The target is a NUDIX hydrolase from Bacteria, and the binder is a small designed protein.

Target sequence: MAADHDPGALILAAGGIIEKASATGPLVALVFREGHNNQWSLPKGKQDPGETLLETACREVEEETGCRVRLTGFGGVTHYYHGRLPKVVLYWRMALVEDGNFTPSDEVQAVSWLPPAKAAARVAHEDERQLLCKIYKLKAQG

Starting design: MRTEQRVRAYRDRDGNEVIHVVIDPFLDDGEIYRVDIIARRVLIGGRREWVFSVEVRNLVEEARR

Computed backbone of the complex, before any changes:
């Protein structure tokens, strides 16, 4: 018998930091998840079998926001416990190509475009806040 | 399409389950990244808990130093 590990012991996910230009500077997309304790977060989702994490990122961004995007860089990694399981999320930086027809789903009920400082303040997960602060060189302010 | 993740599962010398994932995120921007995730299932306070670490490296910058 093969030596086994629990394949559900580590959650791998991917998402995007989608940026669009505006008259007052860049805006970043966040999504609202009612089923996850009414939280705002970066668009992301779990890797499907057979996908690369880049493919996961692109798929989840399109599914959750309806946006067409262009990759512009690697954004970084967040990690935290989901329940008792480690969860690791890789984020790619993306530029908006075409604002799509957003349609609420069971997973995502709203999309909001915010300046980076407001997006960092809005996300529920501390690691997502820290990631945005690093990318956009923001200072935490109490 | 590029493969970018490798997974190894094994037990360490103390018998702890270990999952080691190496990810090379693809991006055509002149940077080469590597993400190493190591999760160990260890006994803490009488209960098995997952302890993990994540390291993100930029291999282009490391080569220049």
């Amino acid at each position: 018998m093969a030596a086994d590990h629990d394949p559900g012991a580590l959650i791998l996910a991917a998402g995007g930091i989608i940026e669009k230009a505006s008259a007052t500077g860049p805006l970043v997309a966040l999504v609202f998840r009612e089923g996850h304790n009414n939280q705002w977060s970066l668009p992301k989702g779990k890797q499907d079998p057979g996908e690369t994490l880049l493919e996961t990122a692109c798929r989840e961004v399109e599914e959750e926001t309806g946006c067409r995007v262009r990759l512009t860089g690697f954004g970084g990694v967040t990690h935290y416990y989901h329940g008792r399981l480690p969860k690791v999320v890789l984020y790619w930086r993306m530029a908006l190509v075409e604002d799509g027809n957003f349609t609420p789903s069971d997973e995502v009920q709203a999309v909001s475009w915010l300046p980076p400082a407001k997006a960092a303040a809005r996300v529920a997960h501390e690691d997502e806040r820290q990631l945005l602060c690093k990318i956009y060189k923001l200072k935490a302010q109490g | 399409m590029r493969t970018e993740q490798r997974v190894r599962a094994y037990r360490d010398r103390d018998g702890n389950e270990v999952i080691h994932v190496v990810i090379d995120p693809f991006l055509d921007d002149g940077e080469i990244y590597r993400v190493d995730i190591i999760a160990r299932r260890v006994l803490i306070g009488g209960r098995r808990e997952w302890v993990f670490s994540v390291e993100v490296r930029n291999l282009v910058e490391e080569a220049r130093r």

The structures here are computed, and so is every effect on binding; nothing was measured in a laboratory.

The starting sequence is our first working design. Tyr33 lies on the binder's third strand, its ring packed against target Phe74. The first candidate makes the substitution Tyr33 to Gly, which removes the whole side chain. Do we label it a gain, a loss, or neutral with respect to binding?

Result: Loss, and a large one, by prediction. The model finds no binding pose it can trust, so there are no new contacts to read. The likely reason is that glycine has nothing to offer Phe74 where an aromatic ring had been. The working design stays as it was.

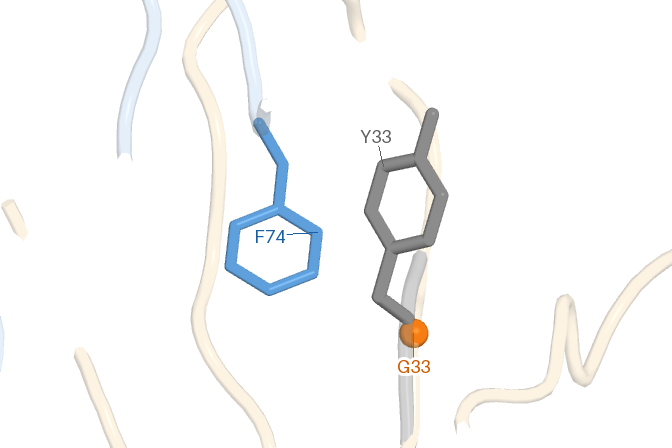
Close-up of Tyr33 to Gly laid onto the earlier design's pose, with the old side chain in gray, the new residue in orange and target Phe74 in blue. Dashes in these pictures mark polar contacts in a single prediction; the discussion ignores those that don't recur across predictions.

Now consider Ile19, on the binder's second strand. It only grazes the target, near Asp6, Ala9 and Leu10. The next candidate carries the substitution Ile19 to Phe, a larger and aromatic side chain. Compare it with the working design: which is predicted to bind the target more tightly?

Result: The working design does, by a wide predicted margin. Phe19 does gain firm packing on target Ala9 and Leu10, but the whole pose shifts. Binder Phe26 loses both its packing on target Leu54 and its backbone hydrogen bond to target Trp92. Perhaps the bulkier ring forces that shift, so that a local gain costs more elsewhere. The working design is unchanged.

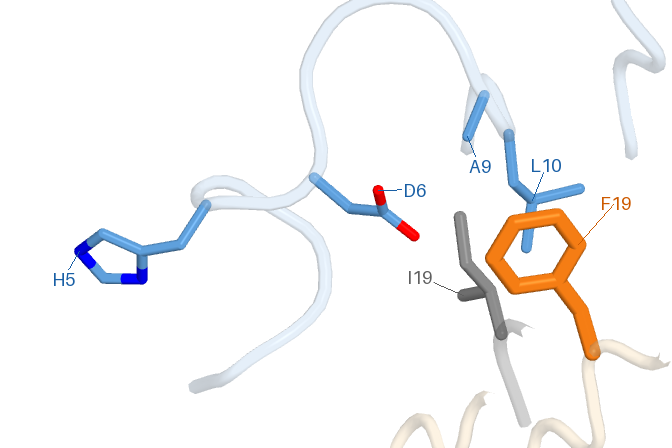
Close-up of Ile19 to Phe, with target His5, Asp6, Ala9 and Leu10.

Ala9 sits on the binder's first strand and makes no lasting contact with the target. Say we engineer Ala9 to Leu into the binder, giving it a longer greasy side chain. Gain, loss, or no real change in predicted binding?

Result: No real change is predicted. Leu9 does no more than brush target Asp4. Around it, contacts are traded: binder Thr3 now packs on target Leu54, while Phe26 again gives up Leu54 and its backbone hydrogen bond to Trp92. The likely reading is that extra bulk achieves little where there is scarcely any target surface to meet. The candidate is not carried forward.

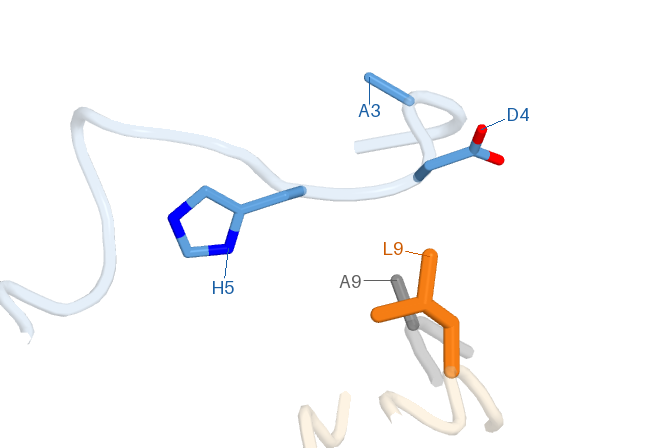
Close-up of Ala9 to Leu, with target Ala3, Asp4 and His5.

Glu55, on the fourth strand, has no steady contact with the target either. The substitution is Glu55 to Arg, which swaps a negative charge for a positive one. Assuming this variant were built, would it be expected to beat the working design at binding the target?

Result: Most likely, yes; the prediction is a plain improvement. Yet Arg55 makes no steady target contact, just like the glutamate before it. The contacts therefore don't explain the gain, and we should leave the reason open. Arg55 joins the working design.

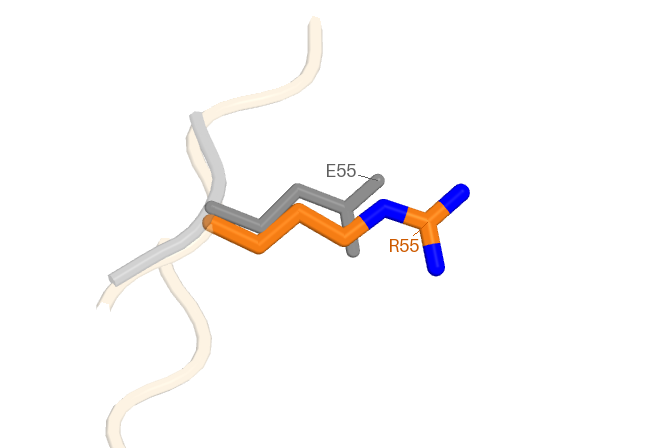
Close-up of Glu55 to Arg, where no target residue is close enough to be drawn.

Phe52, also on the fourth strand, is one of the busiest residues in the binder. It packs on target His79, Tyr80, Tyr81, Pro86 and Val88. The next candidate has Phe52 to Leu, which is still hydrophobic but smaller and without a ring. When we compare it with the working design, has predicted binding improved?

Result: No, predicted binding has declined. Leu52 keeps His79, Pro86 and Val88 and adds a backbone hydrogen bond to target Tyr81, but its side chain no longer packs on Tyr80 or Tyr81. Nearby, binder Val54 loses its packing on Val88. The smaller side chain probably covers too little of this patch. Phe52 stays.

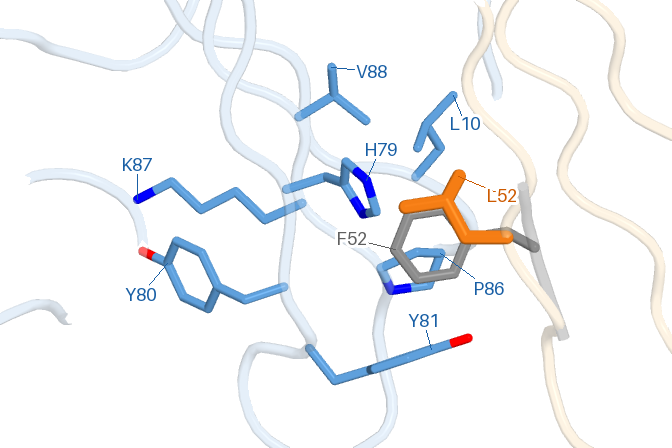
Close-up of Phe52 to Leu, with target Leu10, His79, Tyr80, Tyr81, Pro86, Lys87 and Val88.

We return to Tyr33, still packed on target Phe74. This time the substitution is Tyr33 to Phe, which keeps the ring and drops only the hydroxyl. Is this a gain, a loss, or neutral for binding?

Result: Gain, a plain one by prediction. Phe33 packs on the same target Phe74, while binder Pro25 lets go of target Leu90. Set beside the glycine variant, this suggests that the ring is what matters here, and that a purely nonpolar one suits its aromatic neighbor better. Phe33 joins the working design.

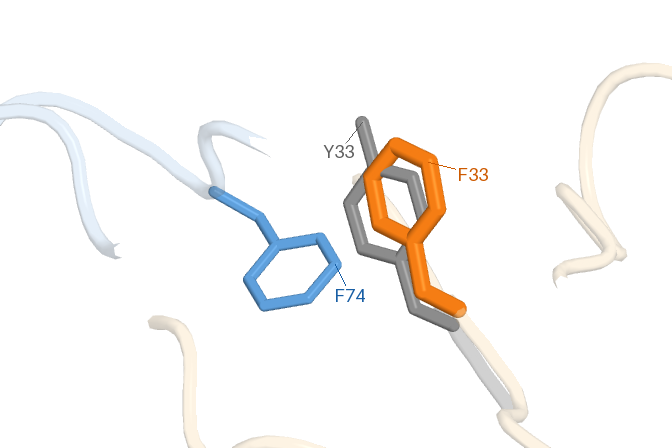
Close-up of Tyr33 to Phe, with target Phe74.

The working design has now changed twice, so is an old answer still good? Phe52 to Leu comes round again, and Phe52 still packs on target His79, Tyr80, Tyr81, Pro86 and Val88. Which is predicted to bind more tightly, this candidate or the working design?

Result: The working design, and the predicted gap is now large. Leu52 again drops Tyr80 and Tyr81 while making its backbone hydrogen bond to Tyr81. Farther away, binder Glu4 loses its contacts with target Thr52 and Leu53, although binder Phe26 gains packing on target Phe74 and Trp92. Lost coverage by the smaller side chain remains the likeliest reason. Phe52 is kept.

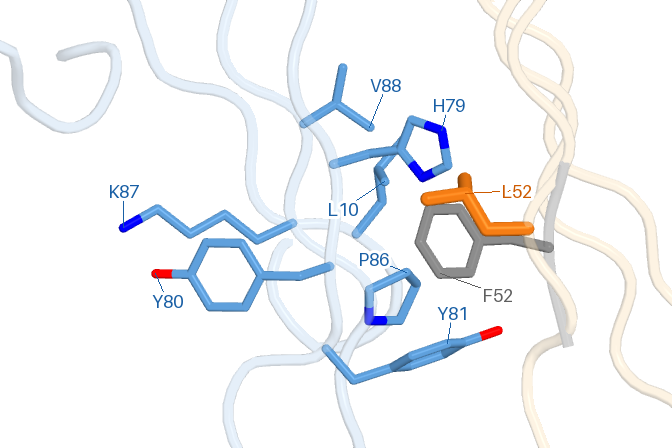
Close-up of Phe52 to Leu in the updated design, with target Leu10, His79, Tyr80, Tyr81, Pro86, Lys87 and Val88.

On the second strand, Leu27 packs on target Gly73 and Phe74. Say we engineer Leu27 to Arg, which puts a long, charged side chain in a greasy one's place. Gain, loss, or no real change in predicted binding?

Result: Loss, and a large one in the model. Arg27 holds no steady target contact. At the binder's beginning, Met1 now packs on target Leu54 and Thr3 reaches Leu54 and Trp92, while Glu4 loses Thr52 and Leu53. The probable cause is that a charged group is a poor partner for the nonpolar surface that Leu27 covered. Leu27 stays.

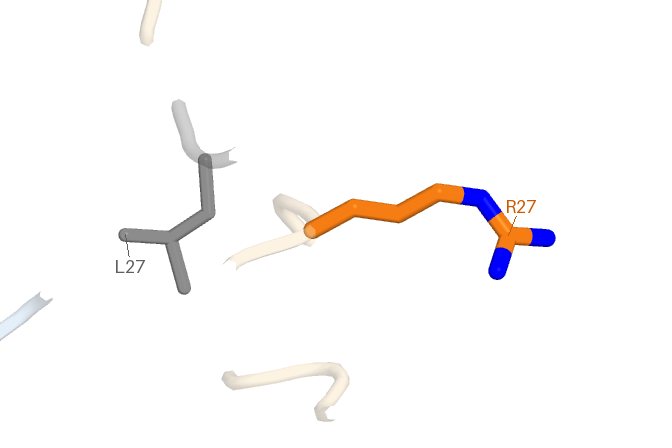
Close-up of Leu27 to Arg, with the old binder laid onto the new pose and no target residue close enough to be drawn.

Val7, on the first strand, packs on target His5. The substitution is Val7 to Thr, similar in size but carrying a hydroxyl. If this variant were built, would we expect it to beat the working design?

Result: Probably not; it is predicted to fall short. Thr7 has no steady contact with the target, and binder Glu4 loses Thr52 and Leu53, while Thr3 gains Leu54. Losing the nonpolar contact with His5 may be part of the cause, but the evidence is thin. Val7 stays.

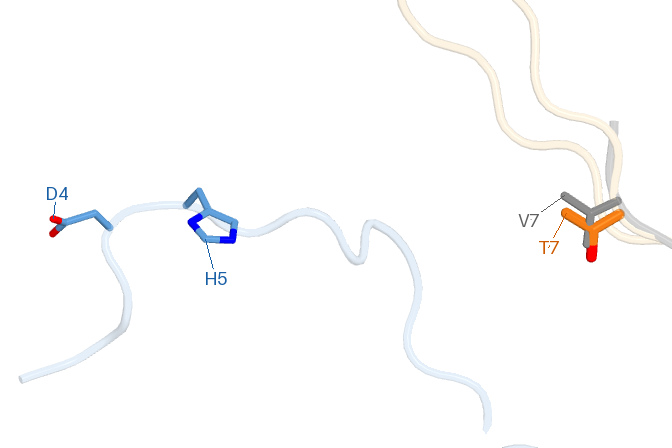
Close-up of Val7 to Thr, with target Asp4 and His5.

Pro25, on the second strand, packs on target Phe74 and Trp92. In the next candidate it becomes isoleucine: Pro25 to Ile, a more flexible side chain that is also hydrophobic. Compared with the working design, has predicted binding improved?

Result: Yes, predicted binding has plainly improved. Ile25 packs on the same two aromatic residues. Binder Met1 now packs on target Leu54 and Leu71, and Thr3 on Trp92, while Glu4 again loses Thr52 and Leu53. That same Glu4 loss came with poorer candidates earlier, so by itself it doesn't decide the outcome. Isoleucine probably suits this nonpolar patch at least as well as proline. Ile25 joins the working design.

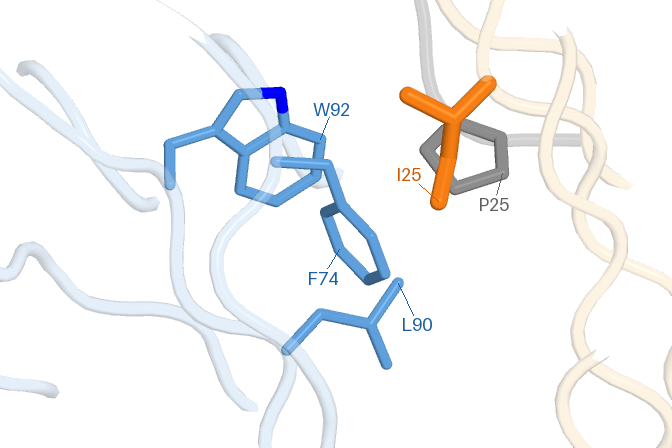
Close-up of Pro25 to Ile, with target Phe74, Leu90 and Trp92.

Gln5, on the first strand, makes a hydrogen bond to target Gln47. The substitution is Gln5 to Tyr, larger and aromatic. How should we label it for binding: gain, loss, or neutral?

Result: Loss, a plain one by prediction. Tyr5 packs on target Leu12 instead, and the hydrogen bond to Gln47 is gone. Binder Val7 and Val35 pick up packing on target His5 and Phe74, which evidently doesn't make up for it. The likely reason is the loss of a well-matched polar pair. Gln5 stays.

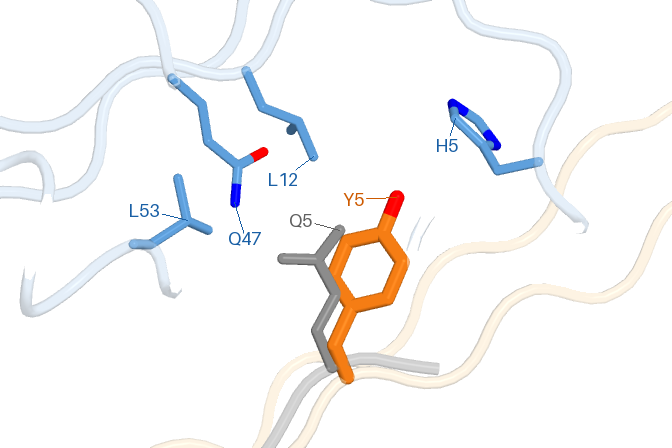
Close-up of Gln5 to Tyr, with target His5, Leu12, Gln47 and Leu53.

Val51, on the fourth strand, just grazes target Tyr81. The candidate has Val51 to Leu, slightly larger and equally greasy. Which is predicted to bind the target more tightly, the candidate or the working design?

Result: Neither; the model rates them about equal. Leu51 grazes Tyr81 just as valine did. A small change in size at a residue that hardly meets the target would be expected to matter little. Val51 stays.

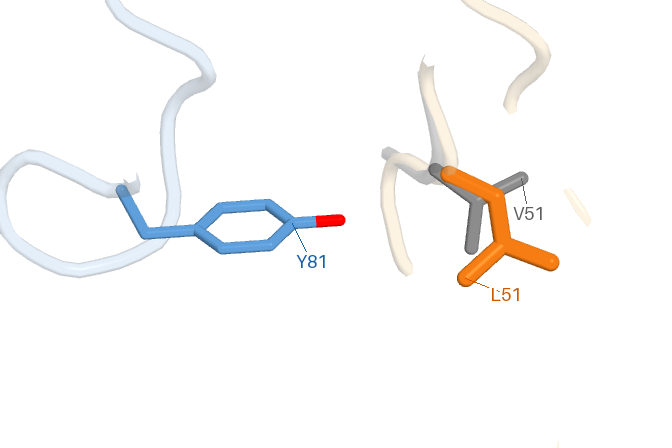
Close-up of Val51 to Leu, with target Tyr81.

Phe52 is back, packed on target His79, Tyr80, Tyr81, Pro86 and Val88. Say we now engineer Phe52 to Met, a long, flexible, nonpolar side chain without a ring. Gain, loss, or no real change?

Result: No real change in predicted binding. Met52 keeps His79, Tyr80, Tyr81 and Pro86, adds a backbone hydrogen bond to Tyr81, and gives up Val88. Leucine lost both tyrosines and methionine holds them, so reach across that pair may count for more than the ring itself. Phe52 remains in the working design.

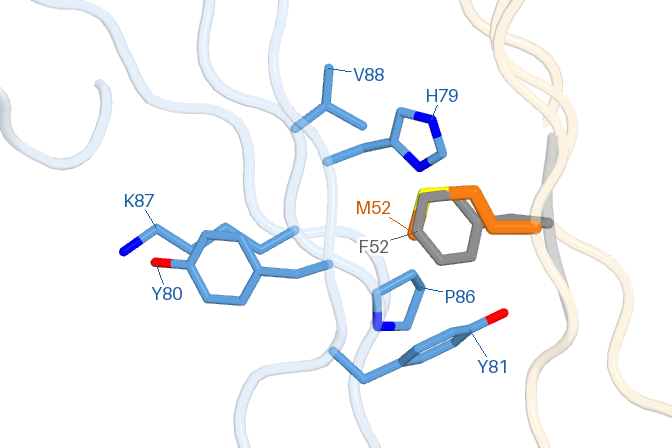
Close-up of Phe52 to Met, with target His79, Tyr80, Tyr81, Pro86, Lys87 and Val88.

Arg41, on the third strand, comes only lightly near target Asp6. The substitution is Arg41 to Met, which removes the positive charge. Assuming it were built, would it be expected to beat the working design?

Result: Probably not; the two are predicted to be even. Met41 makes no steady target contact. The opposite charges of Arg41 and Asp6 look like a promising pair, but the contact was probably too slight to contribute much. Arg41 stays.

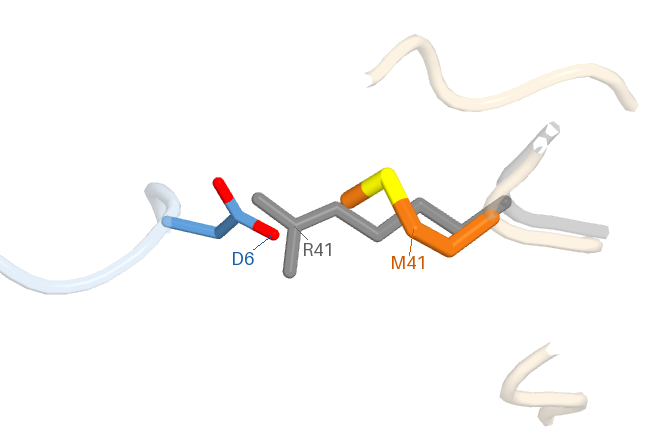
Close-up of Arg41 to Met, with target Asp6.

Ile25 now packs on target Phe74 and Trp92. The candidate makes it Ile25 to Asp, small and negatively charged. Against the working design, has predicted binding improved?

Result: No, it has declined sharply in the prediction. The model reaches no pose it can trust, so Asp25 has no contacts we can interpret. A charge placed against two aromatic residues, where a greasy side chain had been, is the likely trouble. Ile25 stays.

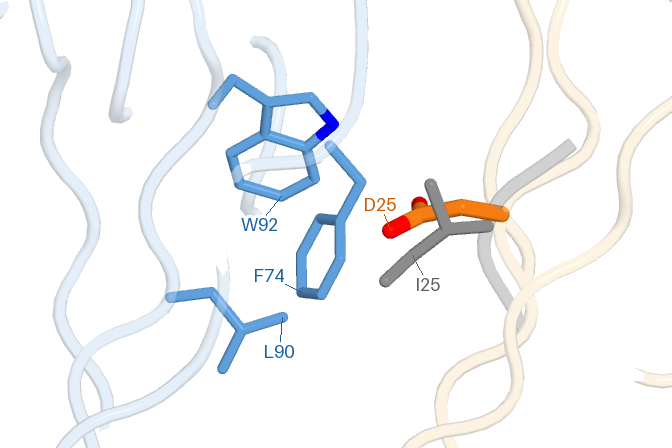
Close-up of Ile25 to Asp, with target Phe74, Leu90 and Trp92.

Finally, Val7 again. In the present working design it has no steady contact with the target. The substitution is Val7 to Asp, which brings in a negative charge. Gain, loss, or neutral for binding?

Result: Neutral, by prediction. Asp7 forms a hydrogen bond to target His5, and binder Val35 gains packing on Phe74 and Leu90, yet the modelled binding hardly moves. One new polar contact at this spot seems to add little. Val7 stays.

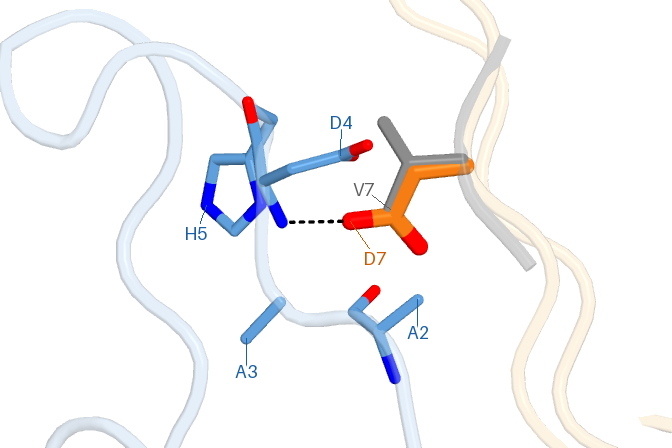
Close-up of Val7 to Asp, with target Ala2, Ala3, Asp4 and His5.

The best design overall is therefore the start with Glu55 to Arg, Tyr33 to Phe and Pro25 to Ile, and it is predicted to bind far better than the start.

Final design: MRTEQRVRAYRDRDGNEVIHVVIDIFLDDGEIFRVDIIARRVLIGGRREWVFSVRVRNLVEEARR

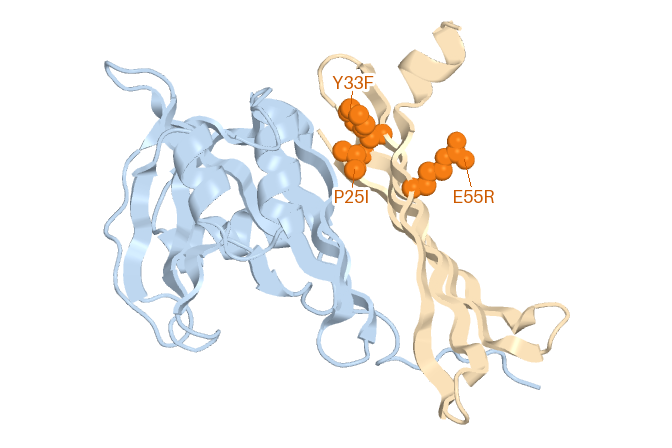
The whole final complex, with the target in pale blue, the binder in pale orange and the side chains that differ from the start as orange spheres.

What, then, does this target want from a binder? The predictions favor a nonpolar face on the binder's middle strands, set against target Phe74 and its neighbors. Position 33 wants an aromatic ring, with phenylalanine ahead of tyrosine and glycine to be avoided. Position 25 wants a hydrophobic side chain, isoleucine ahead of proline, and no aspartate. Position 27 should keep its leucine rather than take a charged arginine.

On the fourth strand, position 52 needs a side chain large enough to cover target Tyr80 and Tyr81: phenylalanine or methionine serves, while leucine falls short. On the first strand, position 5 favors glutamine, paired with target Gln47, over tyrosine. Position 19 should not be filled with phenylalanine.

Other positions teach caution. Arginine is favored at 55 for reasons the contacts don't show. At 7, valine and aspartate come out even while threonine does worse, though they were tried in different versions of the design, so no simple rule follows. Positions 9, 41 and 51 tolerated the one change each received. Binder Trp50, which packs on target Ala9 and Pro86, and Glu49, which forms a salt bridge with target Arg84, look important in the model but were never varied, so their worth remains an expectation.